# A nanobody against ribosomal protein S6

The target is ribosomal protein S6 from an unclassified Cryptomonas.

Target sequence: MNVKNLSVVSYETVYLIKPDVSEEQLFKIIEHYQDMLMERGAKNIIVQNRGRRNLKYPIKKIKDSIYIQMNYDANGESVRLFEHSMKISEHVVRYLTVRCF

Starting nanobody, numbered sequentially like the target: QVQLVESGGGLVQPGGSLRLSCAASGFTFKYTFFNWYRQVPGQGLEWVTSILASGSANYADSVKGRFTVSRDNPKSTVSLQMNSLKPEDTGVYYCMATDFGESSENHWGQGTQVTVSS

In silico complex, binder last:
């Protein structure tokens, strides 16, 4: 039986957004990332706003951030592109992706 | 208080159509993404479709081309038009809302039964 070379795996990404964004800016950032994942074929995307939380260790003098969690099914290429977009974002302080299987 | 109420389920012959509706209240509709899921007997919960506030949508491969999700923000409703229905589409269909306000909870409706059978 042939195995597809585009394996779909469950991932969880948590990304931290600077706390100075407005509610509208926050929503637009979240919608942008979900739309990007959808365009790259990600499926079953569940997004949770975990709220504003103090950082255990400040990052670049930022002492708290807005925690967004996304759970989704995607291939590794989609994850790489998503992480690159977060890396160059002026709004995202930190991100971490883990495989959920 | 957040509420989602699905409706429009029923019994339909293979090849038929149904339109499901999800009436939403208790949150800011314009900052909300919606998903449809279905519980197929013996198979667990299956994702069907997502729709963003912008109206962008995607679909599970098994329903793409047959199902269309839409939203009516003034009426606070989400609809799922299901065409060319097959017996394997049988299940309980749930609407799920993700609200991006201060409350970060995902909200689920109670479900509506869809049965596709001769």
């Amino acid at each position: 039986m042939n195995v597809k070379n585009l394996s779909v795996v469950s991932y969880e990404t948590v990304y931290l957004i600077k706390p100075d964004v407005s509610e509208e800016q926050l929503f637009k950032i979240i919608e942008h990332y979900q739309d990007m994942l959808m365009e790259r074929g990600a499926k079953n995307i569940i997004v949770q706003n975990r709220g504003r939380r103090n950082l255990k260790y400040p990052i670049k003098k930022i002492k708290d951030s807005i925690y967004i969690q996304m759970n989704y099914d995607a291939n590794g290429e989609s994850v790489r592109l998503f992480e690159h977009s977060m890396k160059i974002s002026e709004h995202v302080v930190r991100y971490l992706t883990v495989r959920c299987f | 208080q957040v509420q989602l109420v699905e409706s429009g389920g029923g019994l339909v012959q293979p090849g038929g159509s149904l339109r499901l509706s999800c009436a939403a209240s208790g949150f800011t509709f314009k900052y909300t993404f919606f998903n449809w899921y279905r519980q197929v007997p013996g198979q667990g919960l299956e994702w069907v479709t997502s729709i963003l506030a912008s109206g962008s949508a995607n679909y599970a491969d098994s329903v793409k081309g047959r199902f269309t999700v839409s939203r009516d923000n003034p009426k606070s409703t989400v609809s799922l038009q299901m065409n060319s229905l097959k017996p394997e589409d049988t299940g309980v269909y749930y609407c799920m809302a993700t609200d991006f306000g201060e409350s970060s909870e995902n909200h689920w409706g109670q479900g509506t039964q869809v049965t596709v059978s001769s």

All structures and binding outcomes here are computed rather than measured.

## F100V and G101V

Is the F100V/G101V variant predicted to bind the target more tightly than the starting design?

Yes, more tightly. In CDR3, V100 keeps the phenylalanine's contacts with target F27, I30 and V47. Glycine 101 only grazed target E23, whereas valine rests against E23 and F27. Both valines also form backbone hydrogen bonds to target N49. Valine favors an extended backbone, which may help the loop lie along this strand, though neither replacement is tested alone. The variant becomes the working design.

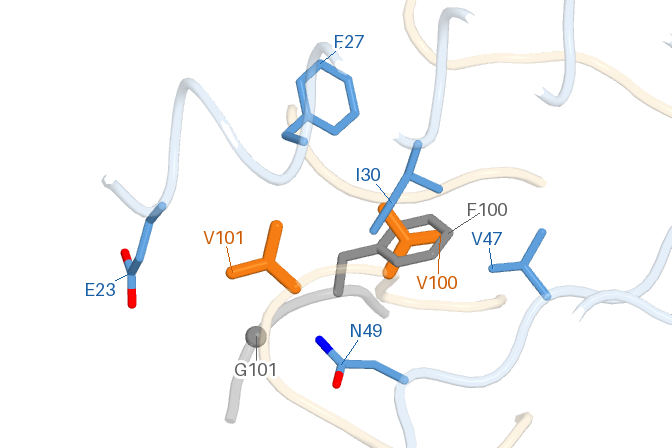
F100V and G101V beside target E23, F27, I30, V47 and N49, with old side chains gray, new ones orange and target residues blue. Only one of the repeated predictions is pictured each time, with dashes for its possible hydrogen bonds; the text goes by what most predictions agree on, which may be fewer bonds.

## S54L, E102D and S104W

Where does the S54L/E102D/S104W variant stand relative to the working design?

About level in predicted binding. L54 in CDR2 keeps the backbone hydrogen bond to target E31 and adds packing there. In CDR3, W104 trades a backbone bond to target Q48 for contact with N49 and G51, while D102 brings a like charge near target E23. Gains and costs may cancel, and the working design stays.

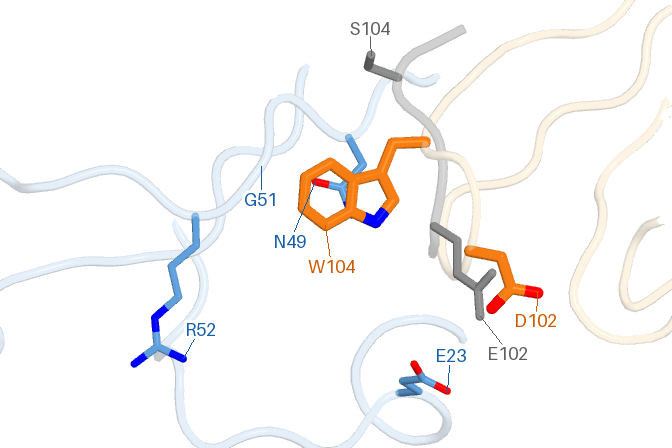
S104W and E102D with target E23, N49, G51 and R52.

## F33L and L52F

Is binding impaired by F33L and L52F?

Yes, severely: the prediction finds no reliable bound arrangement. Before the replacements, F33 in CDR1 covers target F27, I30, E31, Q34 and V47, and L52 in CDR2 lies against target E31, Q34, D35 and M38. Shrinking one side chain while enlarging the other may spoil the fit against this helix. The pair is dropped.

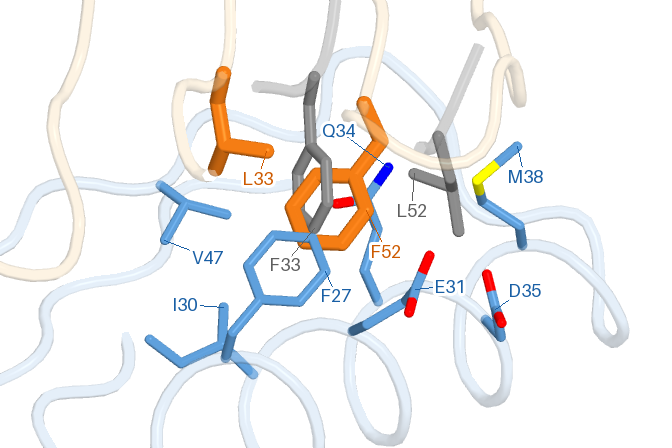
L52F and F33L with target F27, I30, E31, Q34, D35, M38 and V47.

## Y31V, F33K and S54K

Is the Y31V/F33K/S54K variant a stronger binder than the working design?

No, it is predicted to be far weaker, with no dependable placement on the target. Y31V removes a CDR1 ring from target F27, and F33K puts a charge where the binder meets a largely hydrophobic patch. Either could be costly, but their effects cannot be separated from that of S54K near target E31.

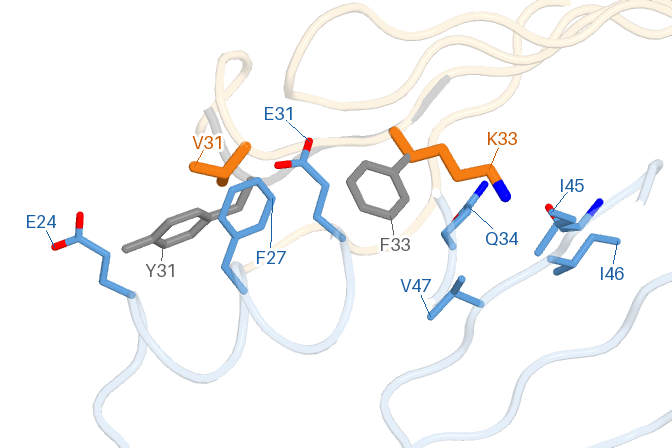
F33K and Y31V overlaid on the earlier pose, with target E24, F27, E31, Q34 and I45 to V47.

## Y31L, V100F and S103R

Do Y31L, V100F and S103R tighten the binder's hold on the target?

No; predicted binding is much weaker, and the pose is uncertain. Binder position 31 loses its ring beside target F27, and a long, charged arginine replaces a serine that only brushed target N49. Phenylalanine 100 fits in the starting design, so any difficulty with it would presumably depend on its new neighbors.

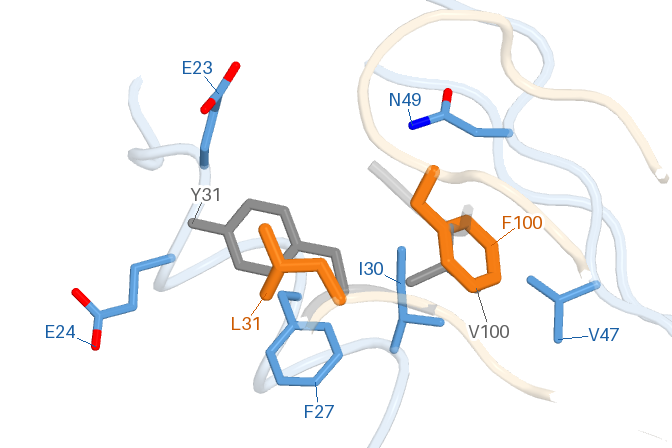
V100F and Y31L overlaid on the earlier pose, with target E23, E24, F27, I30, V47 and N49.

## L52A and A57E

How does the L52A/A57E variant compare with the working design?

It falls behind in predicted binding. Alanine 52 only skims target D35 and M38, where leucine packed along the helix, and binder A53 loses its backbone bond to target E31. Position 57 hardly reaches target M38 before or after. The lost leucine packing is the likelier cause, despite small gains elsewhere.

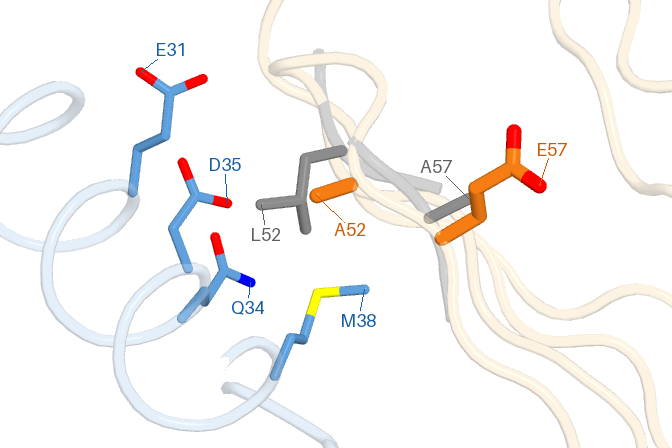
L52A and A57E with target E31, Q34, D35 and M38.

## L52H, T98V and V101N

Does binding suffer with L52H, T98V and V101N?

Yes, greatly, and no convincing complex is predicted. Polar side chains replace binder L52 against target M38 and binder V101 against target F27, plausibly weakening both hydrophobic contacts. Binder T98 had only a marginal contact with target V47, and its share is unknown.

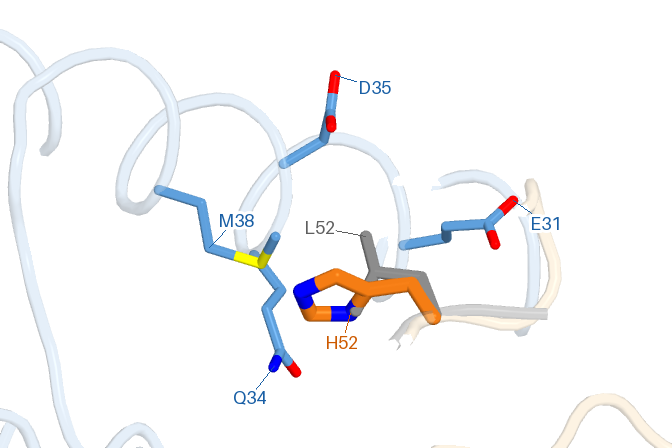
L52H overlaid on the earlier pose, with target E31, Q34, D35 and M38.

## L52R and N106T

Does the L52R/N106T variant bind more strongly than the working design?

No, it is modelled as far weaker. R52 forms salt bridges with target E31 and D35, but gives up leucine's packing on Q34, and binder S54 loses its backbone bond to E31. Position 106 in CDR3 remains peripheral. Exposed salt bridges must compete with water, so they may be poor compensation for a snug hydrophobic fit.

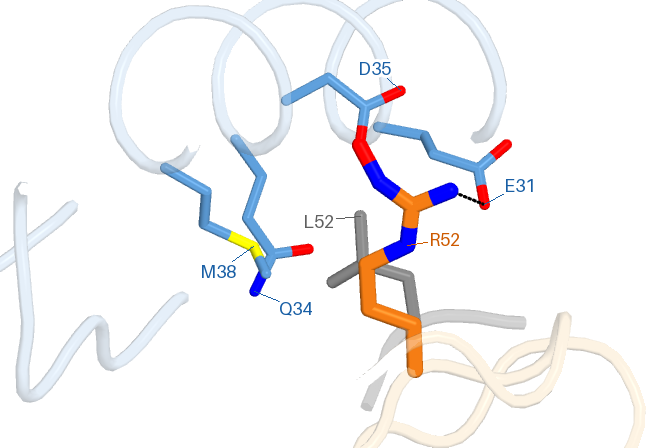
L52R with target E31, Q34, D35 and M38.

## S54G and S103T

Is the target bound more tightly after S54G and S103T?

No, predicted binding is essentially unchanged. The bond from binder position 54 to target E31 uses the backbone, so glycine retains it. T103 makes only glancing contact with target N49, R50 and G51. Binder F33 and V100 lose their packing on target F27 without an evident penalty. The working design stays.

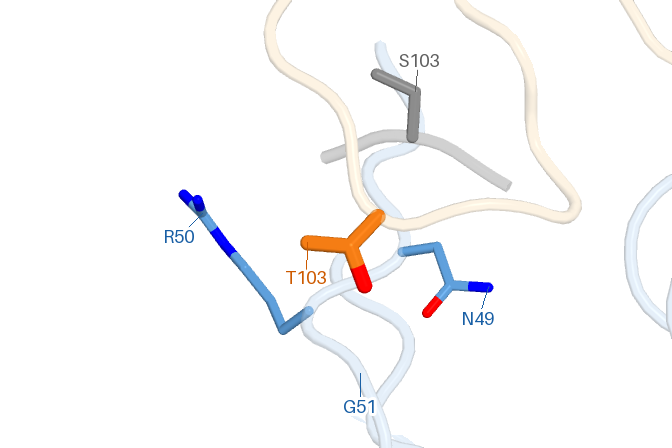
S103T with target N49, R50 and G51.

## F33L and Y59F

Where do F33L and Y59F leave the binder relative to the working design?

Roughly level in the prediction, so they are not kept. L33 still reaches target F27 and V47 while releasing I30, E31 and Q34. F59 in CDR2 preserves the backbone bond to target K43, which needs no tyrosine hydroxyl. Since F33L is tolerated here, the earlier F33L/L52F loss points toward L52F or the combination.

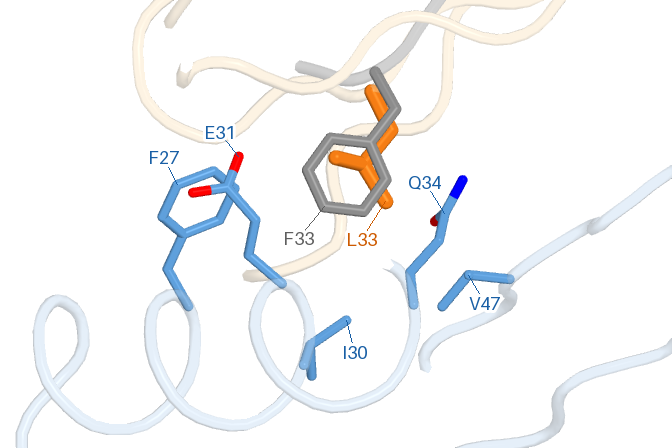
F33L with target F27, I30, E31, Q34 and V47.

## K30E and S56F

Is binding harmed by K30E and S56F?

Yes, the predicted loss is large. F56 in CDR2 gains packing on target M38 and E39, while position 30 in CDR1 stays at the fringe of target F27. Binder V100 loses contact with F27 and binder S104 its bond to target Q48, but both losses also occur in neutral trials. The contacts do not explain this drop.

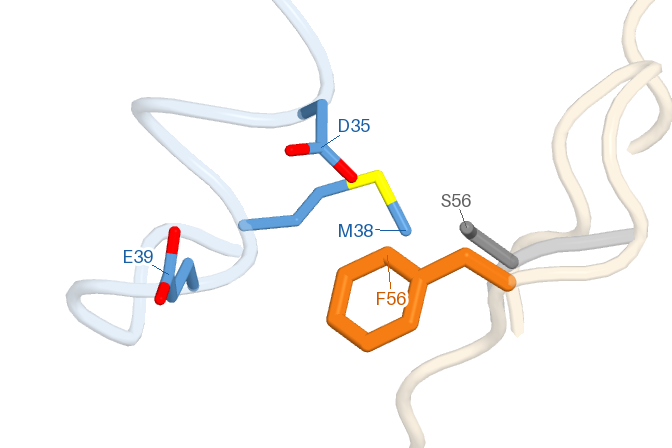
S56F with target D35, M38 and E39.

## F33L, N35D and Y59P

Do F33L, N35D and Y59P make a stronger binder?

No, a far weaker one is predicted, without a settled pose. F33L is tolerated elsewhere, so suspicion falls on its partners. D35 in the binder places a charge near target I45. Proline 59 lacks an amide hydrogen and constrains the backbone that bonded to target K43.

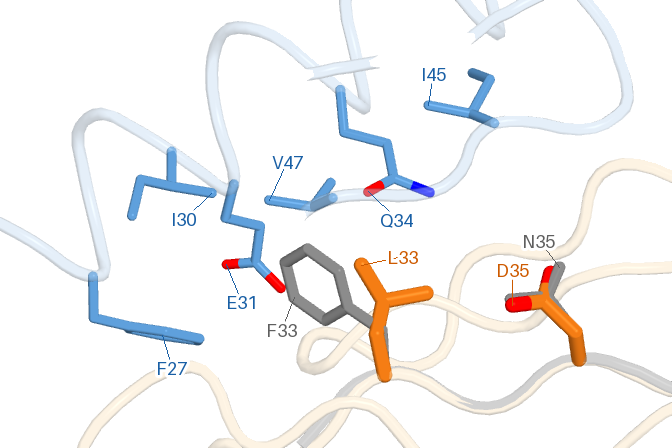
F33L and N35D overlaid on the earlier pose, with target F27, I30, E31, Q34, I45 and V47.

## Y31W and Y59E

Does the Y31W/Y59E variant bind more tightly than the working design?

No, computed binding is about the same. W31 keeps tyrosine's contact with target F27 and extends to E23 and E24, with no clear net benefit. E59 retains the backbone bond to target K43, again suggesting that the side chain there matters little. Neither replacement is carried forward.

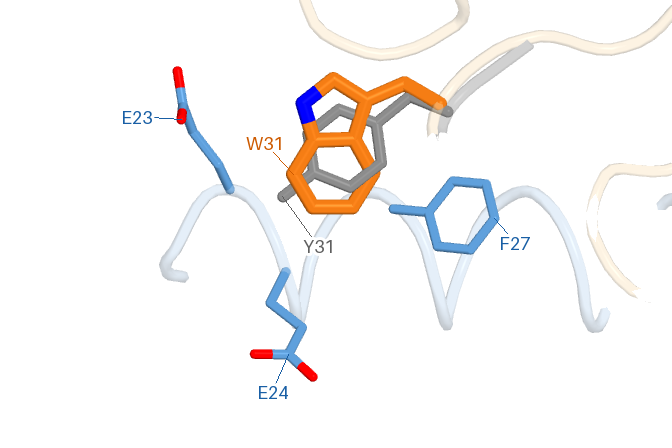
Y31W with target E23, E24 and F27.

## Y31F, S54E and N106D

Where does the Y31F/S54E/N106D variant stand against the working design?

Far behind, with no trustworthy pose predicted. F31 retains a ring that could meet target F27, while D106 adds charge at the edge of the interface. E54 would sit near acidic target E31 and D35. Repulsion there is plausible, although this trial does not isolate it.

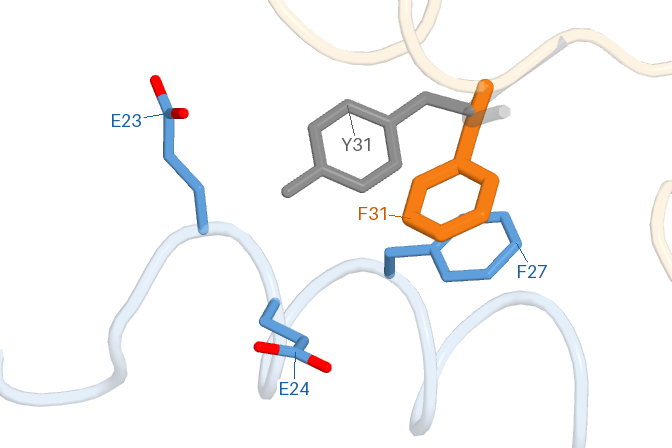
Y31F overlaid on the earlier pose, with target E23, E24 and F27.

## F33N, A57T and N106P

Is binding impaired by F33N, A57T and N106P?

Not at all; it is predicted to improve. N33 exchanges phenylalanine's broad packing for a hydrogen bond to target Q34. P106 settles against target Q48, while T57 remains marginal at target M38.

The interface also shifts. Binder N35 bonds to the backbone of target I45, and binder Y31 and Y37 gain packing on target E23 and N44, respectively. Binder A53, S54 and V100 lose backbone bonds. A smaller residue at 33 may let the binder reseat, with proline steadying CDR3, but the credit belongs to the set. All three replacements enter the working design.

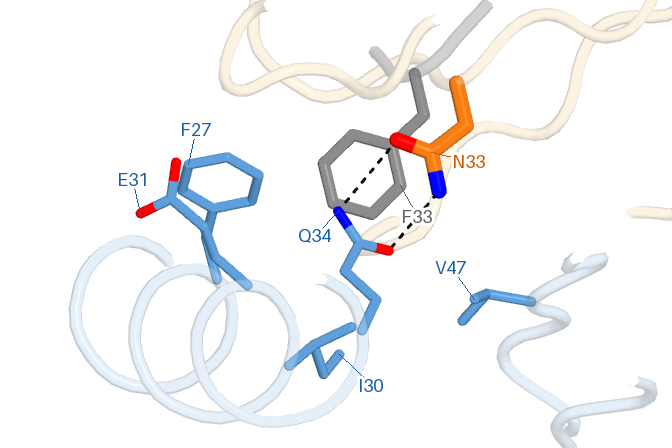
F33N with target F27, I30, E31, Q34 and V47.

## S50G, T57S and S104R

Is the S50G/T57S/S104R variant stronger than the new working design?

No, it is predicted to be about equivalent. Binder positions 50 and 57 only brush target M38 before and after, and R104 stays loosely beside target Q48 and N49. These side chains seem to contribute little, and the working design stays.

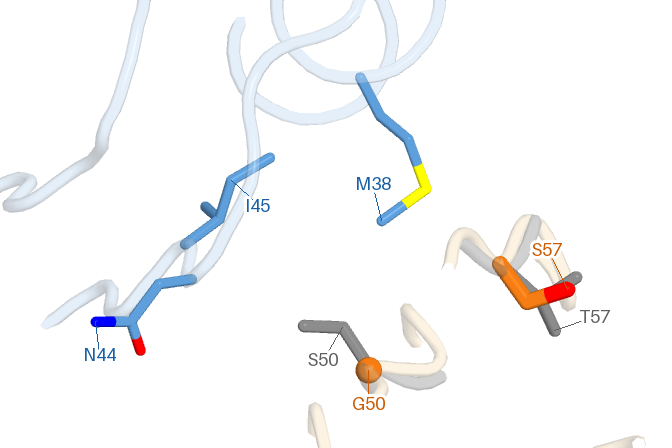
S50G and T57S with target M38, N44 and I45.

## L52Y and A53Q

Do L52Y and A53Q give tighter binding?

No; predicted binding is much weaker. Y52 keeps contact with target Q34 and M38, leaves D35 and reaches the backbone of I45. Q53 keeps alanine's contact with target F27 and adds a hydrogen bond to Q34. However, binder N35 loses its bond to target I45, and binder S54 its bond to target D35. The larger side chains may displace better interactions than they supply.

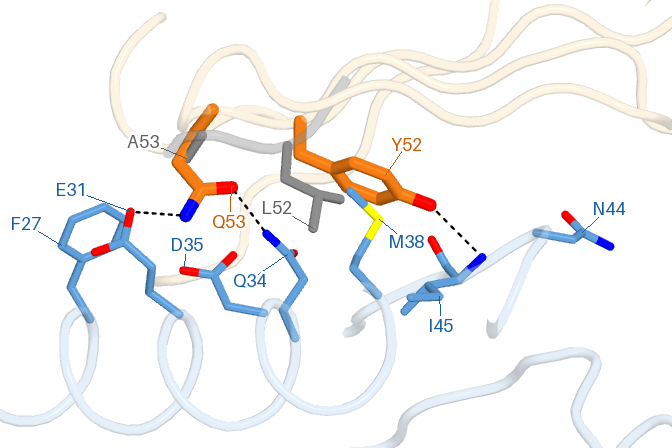
L52Y and A53Q with target F27, E31, Q34, D35, M38, N44 and I45.

## S50V, L52Y and T98V

How does the S50V/L52Y/T98V variant fare against the working design?

It is predicted to be far behind. Y52 again loses contact with target D35, and V50 makes no lasting contact. V98 touches target Q48 but lacks threonine's hydroxyl, and the hydrogen bond to the backbone of target V47 disappears. Binder N35 again loses its bond to target I45, suggesting a disturbance shared by the tyrosine variants.

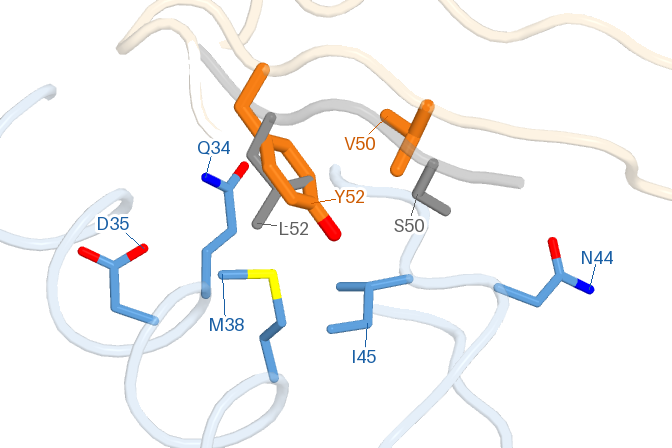
L52Y and S50V with target Q34, D35, M38, N44 and I45.

## What this target wants from a binder

The best design carries F33N, A57T, F100V, G101V and N106P. It has a confidently modelled interface and is predicted to bind far better than the starting nanobody.

Final sequence: QVQLVESGGGLVQPGGSLRLSCAASGFTFKYTNFNWYRQVPGQGLEWVTSILASGSTNYADSVKGRFTVSRDNPKSTVSLQMNSLKPEDTGVYYCMATDVVESSEPHWGQGTQVTVSS

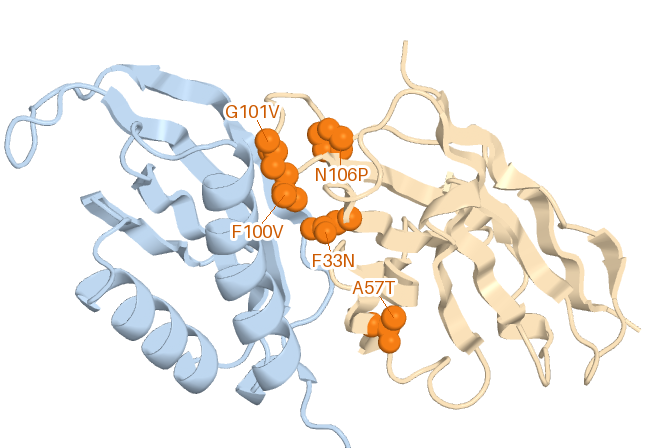
The final complex, with the target pale blue, the binder pale orange and side chains that differ from the start as orange spheres.

The predictions favor compact hydrophobic side chains in the center: binder V100 and V101 over the target patch of E23, F27, I30 and V47, and binder L52 against target Q34, D35 and M38. Every variant replacing L52 fares worse, though each carries other changes too. Binder position 31 appears to suit tyrosine or tryptophan beside target F27.

Around this center, they favor small polar residues that make hydrogen bonds: binder N33 to target Q34, S54 to target D35, and N35, T98 and S103 to the target backbone at I45, V47 and N49. Binder P106 adds packing on target Q48. In the framework, Y37 and W47 meet target N44, and D61 pairs with target K43, though none of these is varied.

The predictions argue against replacing binder L52, and more tentatively against charges at binder positions 33, 35 and 54 or proline at 59. Extra contacts alone are a poor guide, since several variants gain them and still lose predicted binding strength.